# Shaping a minibinder's interface with a WXG100 protein

The target is a WXG100 family type VII secretion target from Streptomyces.

Target sequence: MSTPAGNNGGSGGGGSSGHGGGMSPQEFRVALGELRRAIGAVRGESEHIAGLIGQVEARFQAAQTHWQSPAASTAEVMTSWFARASHDLEELLREMAHRMQTAYDNYASAEQANTTNSGG

Starting binder: DEEARRFRARQRARARGARATLRRMFAESDEPSDESDEIMELGLELFSRAIDLVEALDEEDAA

The two are predicted to dock like this:
């Protein structure tokens, strides 16, 4: 029931109706800036996490030279599980940033159109 | 968006599950080494960072 009910998909947006508020143009710009900052934080953490994943995988590979006993199959299961779990996490973080970026772009485009039409 | 919150909730649950699995695997091995200690430390850190990030975003979205 909010203004951004997916109307950006081609209908041209909701205009000024349906939103709960007296949000001023300046307050809206602040909120968009906070969303932009959050997107950067997600992307930065994703890059940091990717580095940690690489370090862990390298250490798993080093440990494989020591797995010559019956525990080797368990270590292979752990290594394979970690590679999938971490890769899935990395992809999902990237998708999260993408969804946030799309929302940002949609809100910014709708606000820009409103400002242009009303003369600001 | 409620869809975005459900997506993040699934990611948080997966990250918490992965962290718990990692901790259990190393607790059951009982074979500490420099490599196994580093694997556990780095793995716990990465999943904890993902959990903390999602929780911070949920707090901002809820406010």
């Amino acid at each position: 029931m909010s203004t951004p009910a997916g109307n950006n998909g081609g209908s041209g947006g909701g205009g000024s109706s349906g939103h709960g508020g007296g949000m001023s143009p300046q307050e809206f710009r602040v909120a968009l800036g906070e969303l932009r900052r959050a997107i950067g934080a997600v992307r930065g953490e994703s890059e940091h996490i990717a580095g940690l994943i690489g370090q862990v995988e390298a250490r798993f590979q080093a440990a494989q030279t020591h797995w010559q006993s019956p525990a080797a199959s368990t270590a292979e299961v752990m290594t394979s599980w970690f590679a999938r779990a971490s890769h899935d996490l990395e992809e999902l973080l990237r998708e999260m940033a993408h969804r946030m970026q799309t929302a940002y772009d949609n809100y910014a485009s709708a606000e820009q159109a409103n400002t242009t039409n009303s003369g600001g | 968006d409620e869809e975005a919150r459900r997506f993040r909730a699934r990611q948080r649950a997966r990250a918490r599950g992965a962290r718990a699995t990692l901790r259990r695997m190393f607790a059951e091995s009982d074979e500490p080494s420099d490599e196994s200690d580093e694997i556990m430390e780095l793995g716990l850190e990465l999943f904890s960072r993902a959990i903390d990030l999602v929780e911070a975003l949920d707090e901002e979205d809820a406010a």

All the structures and binding effects described here were predicted by computation, and none was measured.

## Contacts along the binder's helices

The first step swapped binder Thr21 to Met, and the result was expected to be a weaker binder than the start, which remained the running best. Thr21 had rested against the target's Trp81. The variant could not be placed reliably on the target, so crowding by the longer methionine is only a guess.

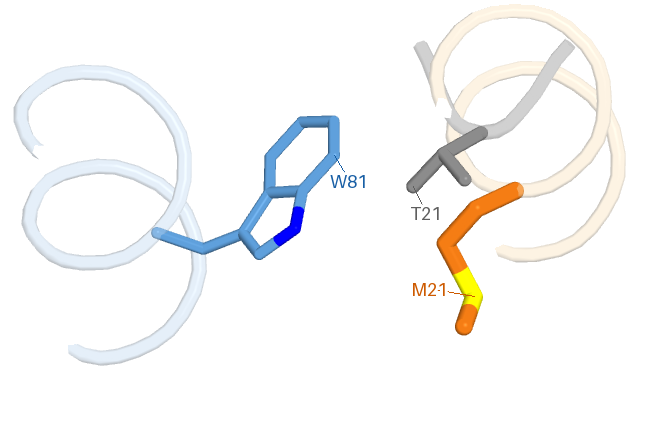
Thr21 to Met beside target Trp81, with the old side chain gray, the new one orange and target residues blue. Only one of the repeated predictions is pictured each time, with dashes for its possible hydrogen bonds; some don't hold up in repeat predictions, and the text doesn't count them.

Step 2 combined Phe47 to Trp with Leu53 to Tyr, also predicted to weaken binding, and was dropped. Phe47 had touched target Trp81 and Leu89, and Leu53 target Val42 and Glu45. Both replacements added bulk, but no trustworthy complex emerged, and neither swap could be blamed alone.

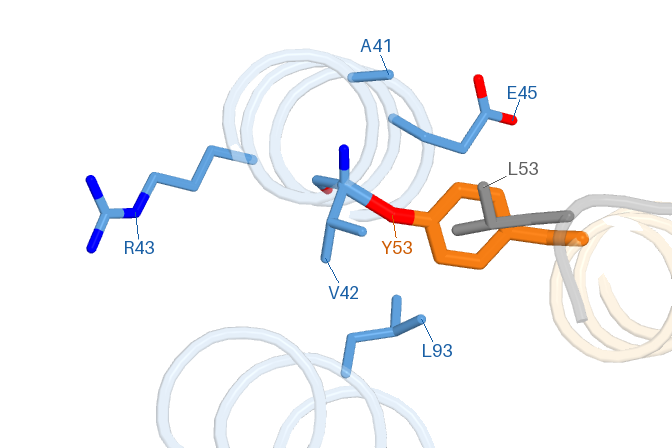
Leu53 to Tyr among target Val42, Glu45 and Leu93.

Glu3 to Arg with Leu42 to Ile left the expected binding about the same, so the start was retained. Position 3 lost only a glancing contact with target Arg99. Ile42 kept leucine's contacts with target Val56 and Arg59 and added Leu52, consistent with one aliphatic side chain standing in for another.

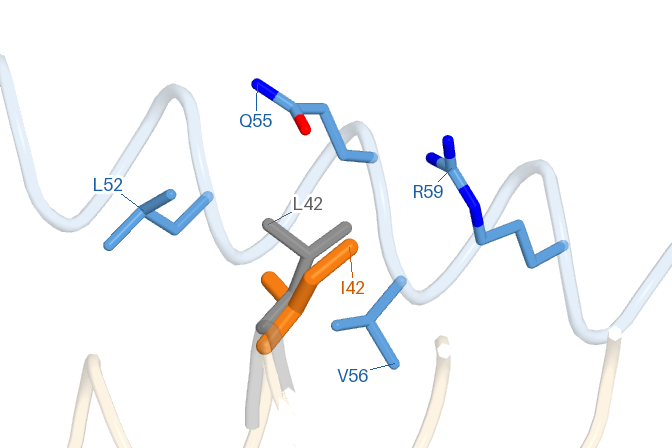
Leu42 to Ile near target Leu52, Val56 and Arg59.

Step 4, Ala18 to Lys, was expected to give a stronger binder and became the running best. Alanine had reached only target Trp81, whereas lysine extended to Ala85 and Asp88 as well. Its long hydrocarbon stem probably covered more surface while bringing a positive charge toward the aspartate.

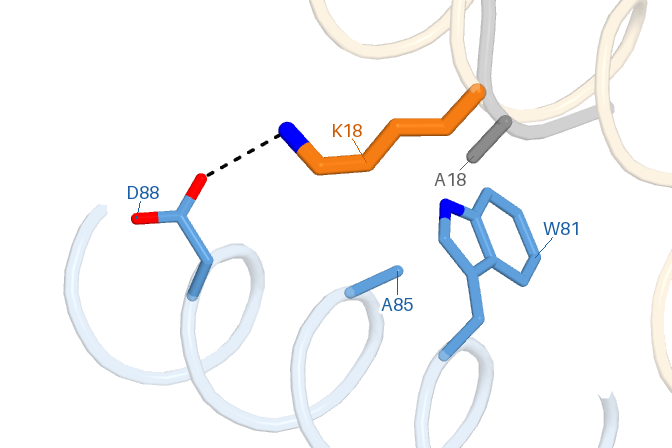
Ala18 to Lys with target Trp81, Ala85 and Asp88.

## In and near the binder's loop

Swapping Ile39 to Gln produced a far weaker predicted binder and was rejected. Early in the second helix, Ile39 had packed against target Arg59 and Phe60. The glutamine variant had no dependable bound structure, though a polar amide would plausibly be a poor partner for the phenylalanine ring.

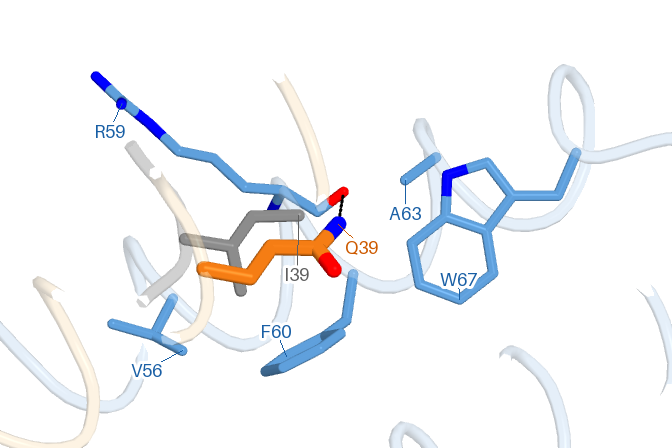
Ile39 to Gln near target Arg59, Phe60 and Trp67.

In step 6, Glu31 to Leu was expected to make a far stronger binder, and it joined Lys18 in the running best. The loop glutamate had merely grazed target Ala71. Leucine settled among target Trp67, Ala71, Thr74, Ala75 and Met78, a mostly nonpolar patch that likely suited it much better than a carboxylate. Binder Pro32 and Glu35 also gained contact with Trp67, the latter with a hydrogen bond.

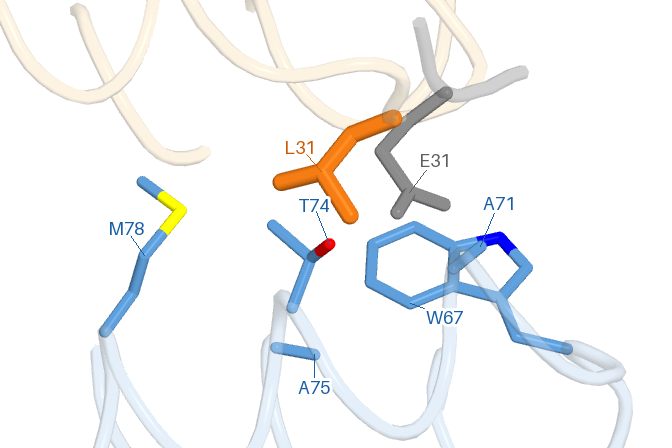
Glu31 to Leu with target Trp67, Ala71, Thr74, Ala75 and Met78.

## The first helix and its neighbours

Phe7 to Tyr plus Arg14 to Asn made no real difference to predicted binding and was not kept. Tyr7 preserved the ring's packing and hydrogen-bonded to the backbone of target Leu92, while Asn14 gave up arginine's salt bridge to target Asp88. These effects may have cancelled, or both may have been small.

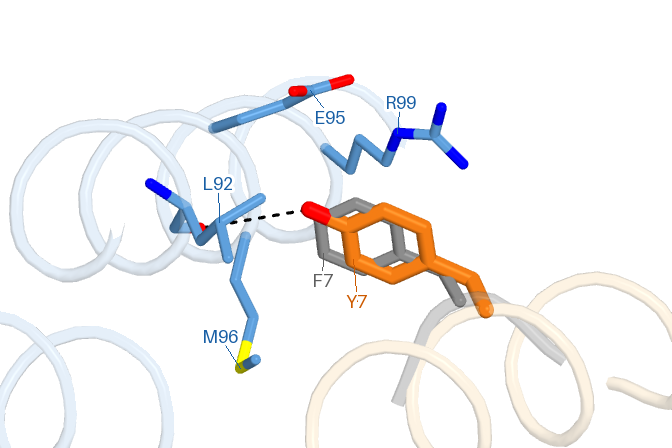
Phe7 to Tyr beside target Leu92, Glu95, Met96 and Arg99.

With Leu22 to Ile, the design was expected to be a weaker binder, so leucine stayed. Both side chains lay against target Trp81. Elsewhere, binder Leu57 lost target Val42 while other packing appeared, leaving no clear explanation in the contacts.

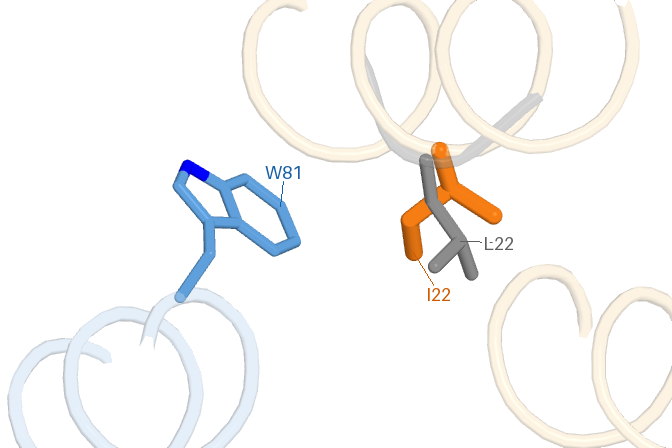
Leu22 to Ile next to target Trp81.

Step 9 paired Gln11 to Arg with Phe47 to Tyr and was predicted to bind about as well as the running best, which stood. Arg11 lost glutamine's hydrogen bond to the target's Leu92 backbone but reached Met96. Tyr47 kept target Leu89, adding Phe82 and a hydrogen bond to Ser86. The new contacts brought no evident net benefit.

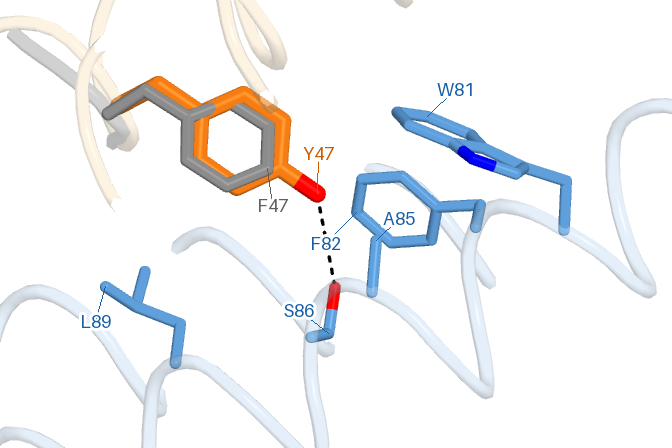
Phe47 to Tyr among target Phe82, Ser86 and Leu89.

Phe26 to Tyr was likewise neutral in the prediction and was left behind. Either ring leaned on target Met78, and the added hydroxyl found no hydrogen-bond partner on the target.

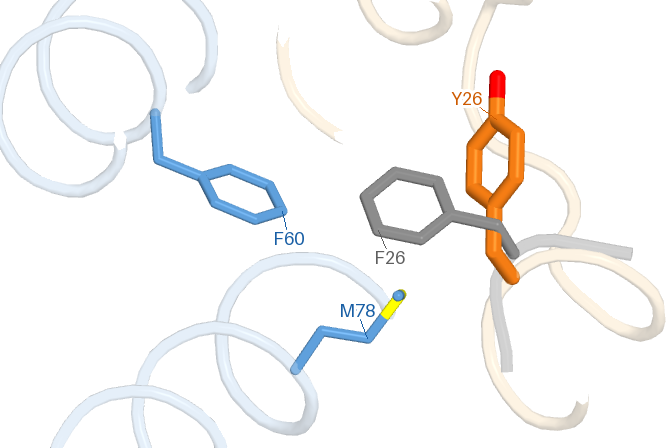
Phe26 to Tyr with target Phe60 and Met78.

## The second helix and the binder's ends

Step 11, Glu38 to Asn with Leu53 to Trp, was expected to yield a far weaker binder and was discarded. Asn38 lost the salt bridge to target Arg59. Trp53 kept leucine's partners and added target Leu93, but nearby binder Leu57 came away from target Val42 and Met100. The lost charge, the bulky ring or both could have been responsible.

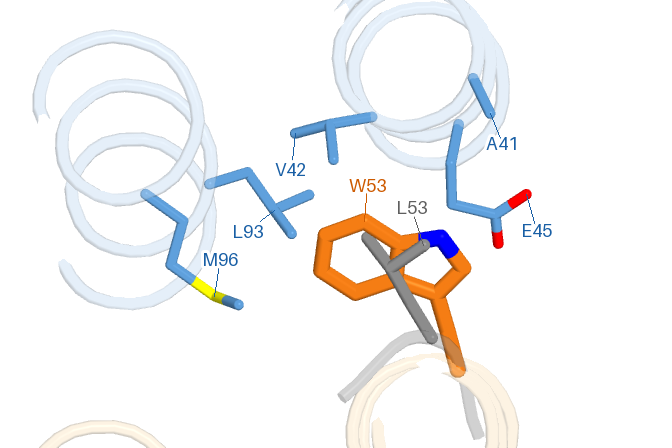
Leu53 to Trp among target Val42, Glu45, Leu93 and Met96.

Pro32 to Glu together with Leu46 to Tyr also sharply weakened predicted binding and went no further. Pro32 had sat against target Trp67, and Leu46 among target Ile49, Leu52, Ile53 and Phe82. Both swaps put polar groups at nonpolar contacts, but without a credible model of the complex the cause stayed uncertain.

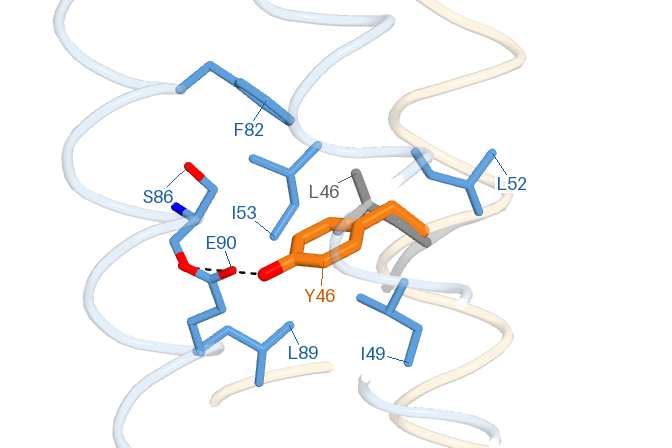
Leu46 to Tyr near target Ile49, Leu52, Ile53 and Phe82.

Near the binder's N-terminus, Phe7 to Val gave an expected tie, leaving the running best in place. Valine held on to target Arg99 but no longer reached Glu95 or Met96, suggesting that the ring's broad contact contributed little.

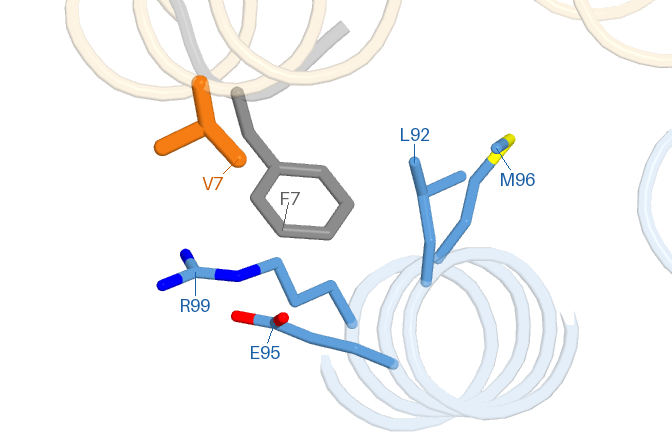
Phe7 to Val beside target Glu95, Met96 and Arg99.

Step 14 swapped Leu46 to His and Arg49 to Thr; a far weaker binder was predicted, and neither was kept. His46 retained leucine's neighbours and hydrogen-bonded to target Ser86, though burying its polar ring may have been costly. Thr49 still touched target Ile49 but lost the salt bridge to Glu45 and the hydrogen bond to His48. The two effects could not be separated.

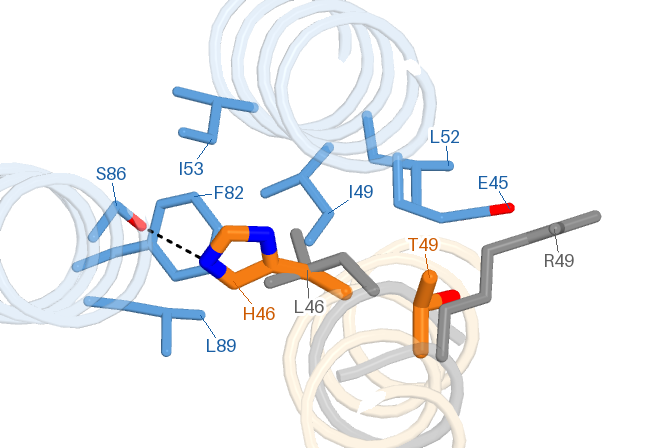
Leu46 to His and Arg49 to Thr with target Glu45, Ile49, Phe82 and Ser86.

The variant carrying Phe7 to Leu and Arg49 to Glu was expected to be a weaker binder and was set aside. Leu7 only brushed target Arg99. Glu49 kept a hydrogen bond to target His48 but faced Glu45 with a like charge where a salt bridge had been. Since position 7 had tolerated valine, the charge reversal was the likelier cause, though it was not tested alone.

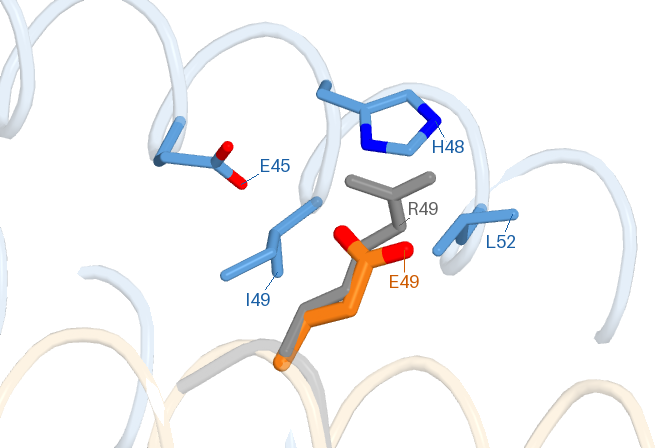
Arg49 to Glu near target Glu45, His48 and Ile49.

Leu57 to Ile scarcely moved the predicted binding, and leucine was retained. Isoleucine lost target Met96 but still met Val42 and Met100, apparently enough hydrophobic cover at this end.

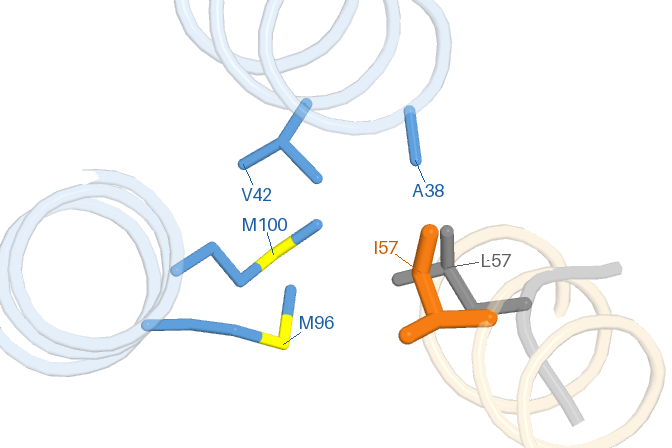
Leu57 to Ile among target Val42, Met96 and Met100.

## Along the target helix from Thr74 to Leu92

Ser29 to Trp, in the binder's loop, was expected to make a far weaker binder and was rejected. Serine had hardly reached target Thr74 and Met78, while tryptophan packed against both and Val77. That extra contact did not explain the result; perhaps the loop accommodated the large ring poorly.

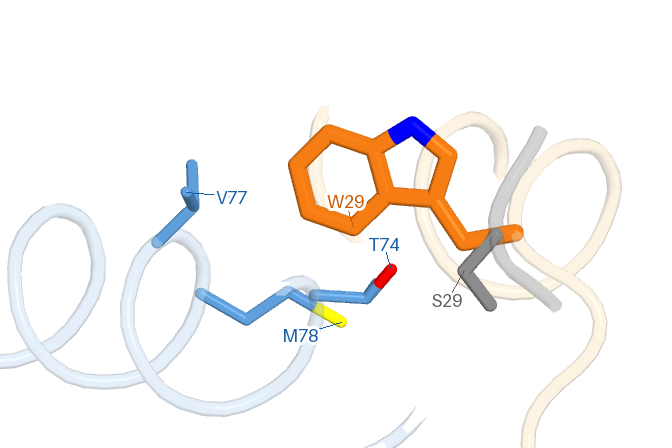
Ser29 to Trp beside target Thr74, Val77 and Met78.

Step 18 joined Gln11 to Ala with Phe47 to Ile, giving a stronger predicted binder and a new running best. Ala11 still touched target Leu92, without glutamine's hydrogen bond to its backbone, and Ile47 kept only a trace of the contact with target Leu89. The contacts offered no reason for the gain, although alanine's preference for helices may have helped.

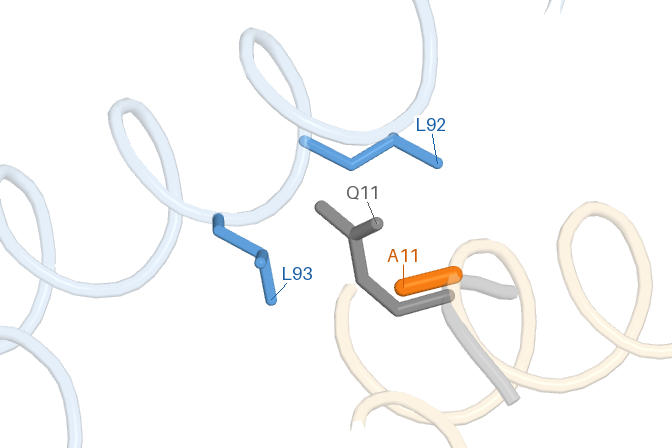
Gln11 to Ala near target Leu92 and Leu93.

Step 19 returned Ile47 to Phe, with expected binding essentially unchanged, so Ile47 stayed. The ring regained target Leu89 and also met Phe82, while binder Arg8, Leu53 and Val54 lost target Met96. The tie pointed to Ala11 as the probable source of the previous gain.

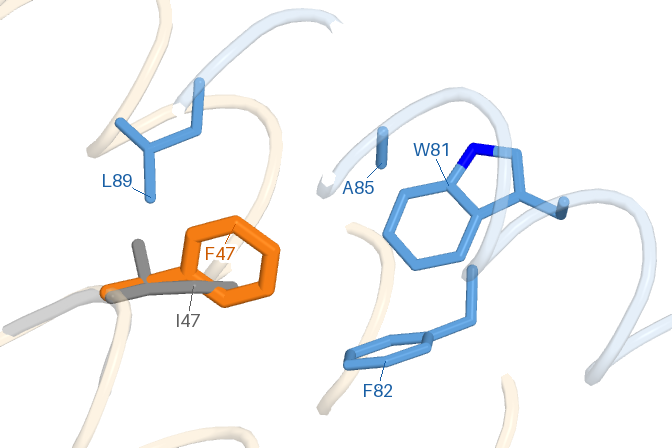
Ile47 to Phe with target Trp81, Phe82, Ala85 and Leu89.

## The interface as a whole

The best design overall came from step 18 and was expected to be a far stronger binder than the start. It carried Gln11 to Ala, Ala18 to Lys, Glu31 to Leu and Phe47 to Ile.

Final binder: DEEARRFRARARARARGKRATLRRMFAESDLPSDESDEIMELGLELISRAIDLVEALDEEDAA

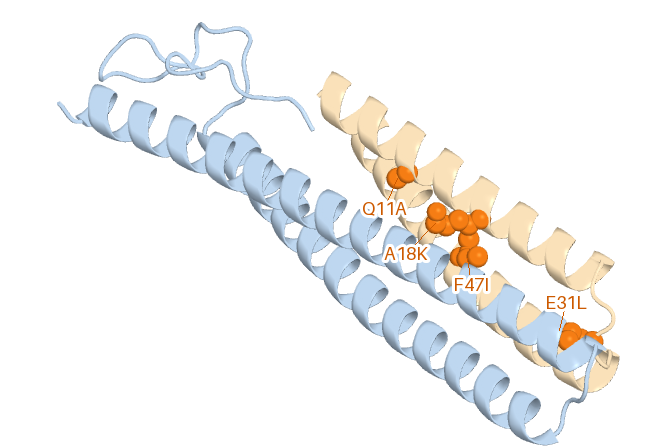
The final complex, with the target pale blue, the binder pale orange and side chains that differ from the start as orange spheres.

Above all, the predictions favored leucine at binder position 31, against the target's patch around Trp67 and Met78. They also favored lysine at 18, which spanned target Trp81 and formed a salt bridge with Asp88 in the final model, and probably a small alanine at 11.

The preferred designs kept binder Thr21 and Leu22 on target Trp81, and hydrophobic Ile39 on target Phe60. Evidence from paired swaps, and so less certain, supported leucines at binder positions 46 and 53, an acid at 38 facing target Arg59, and a base at 49 facing target Glu45. Binder positions 7, 26, 42, 47 and 57 tolerated at least some substitution.

The predictions argued against polar groups at the aliphatic anchors, a negative charge beside target Glu45, and large rings at binder position 29 and possibly 53. They favored matching each patch in size and chemistry over simply adding contacts.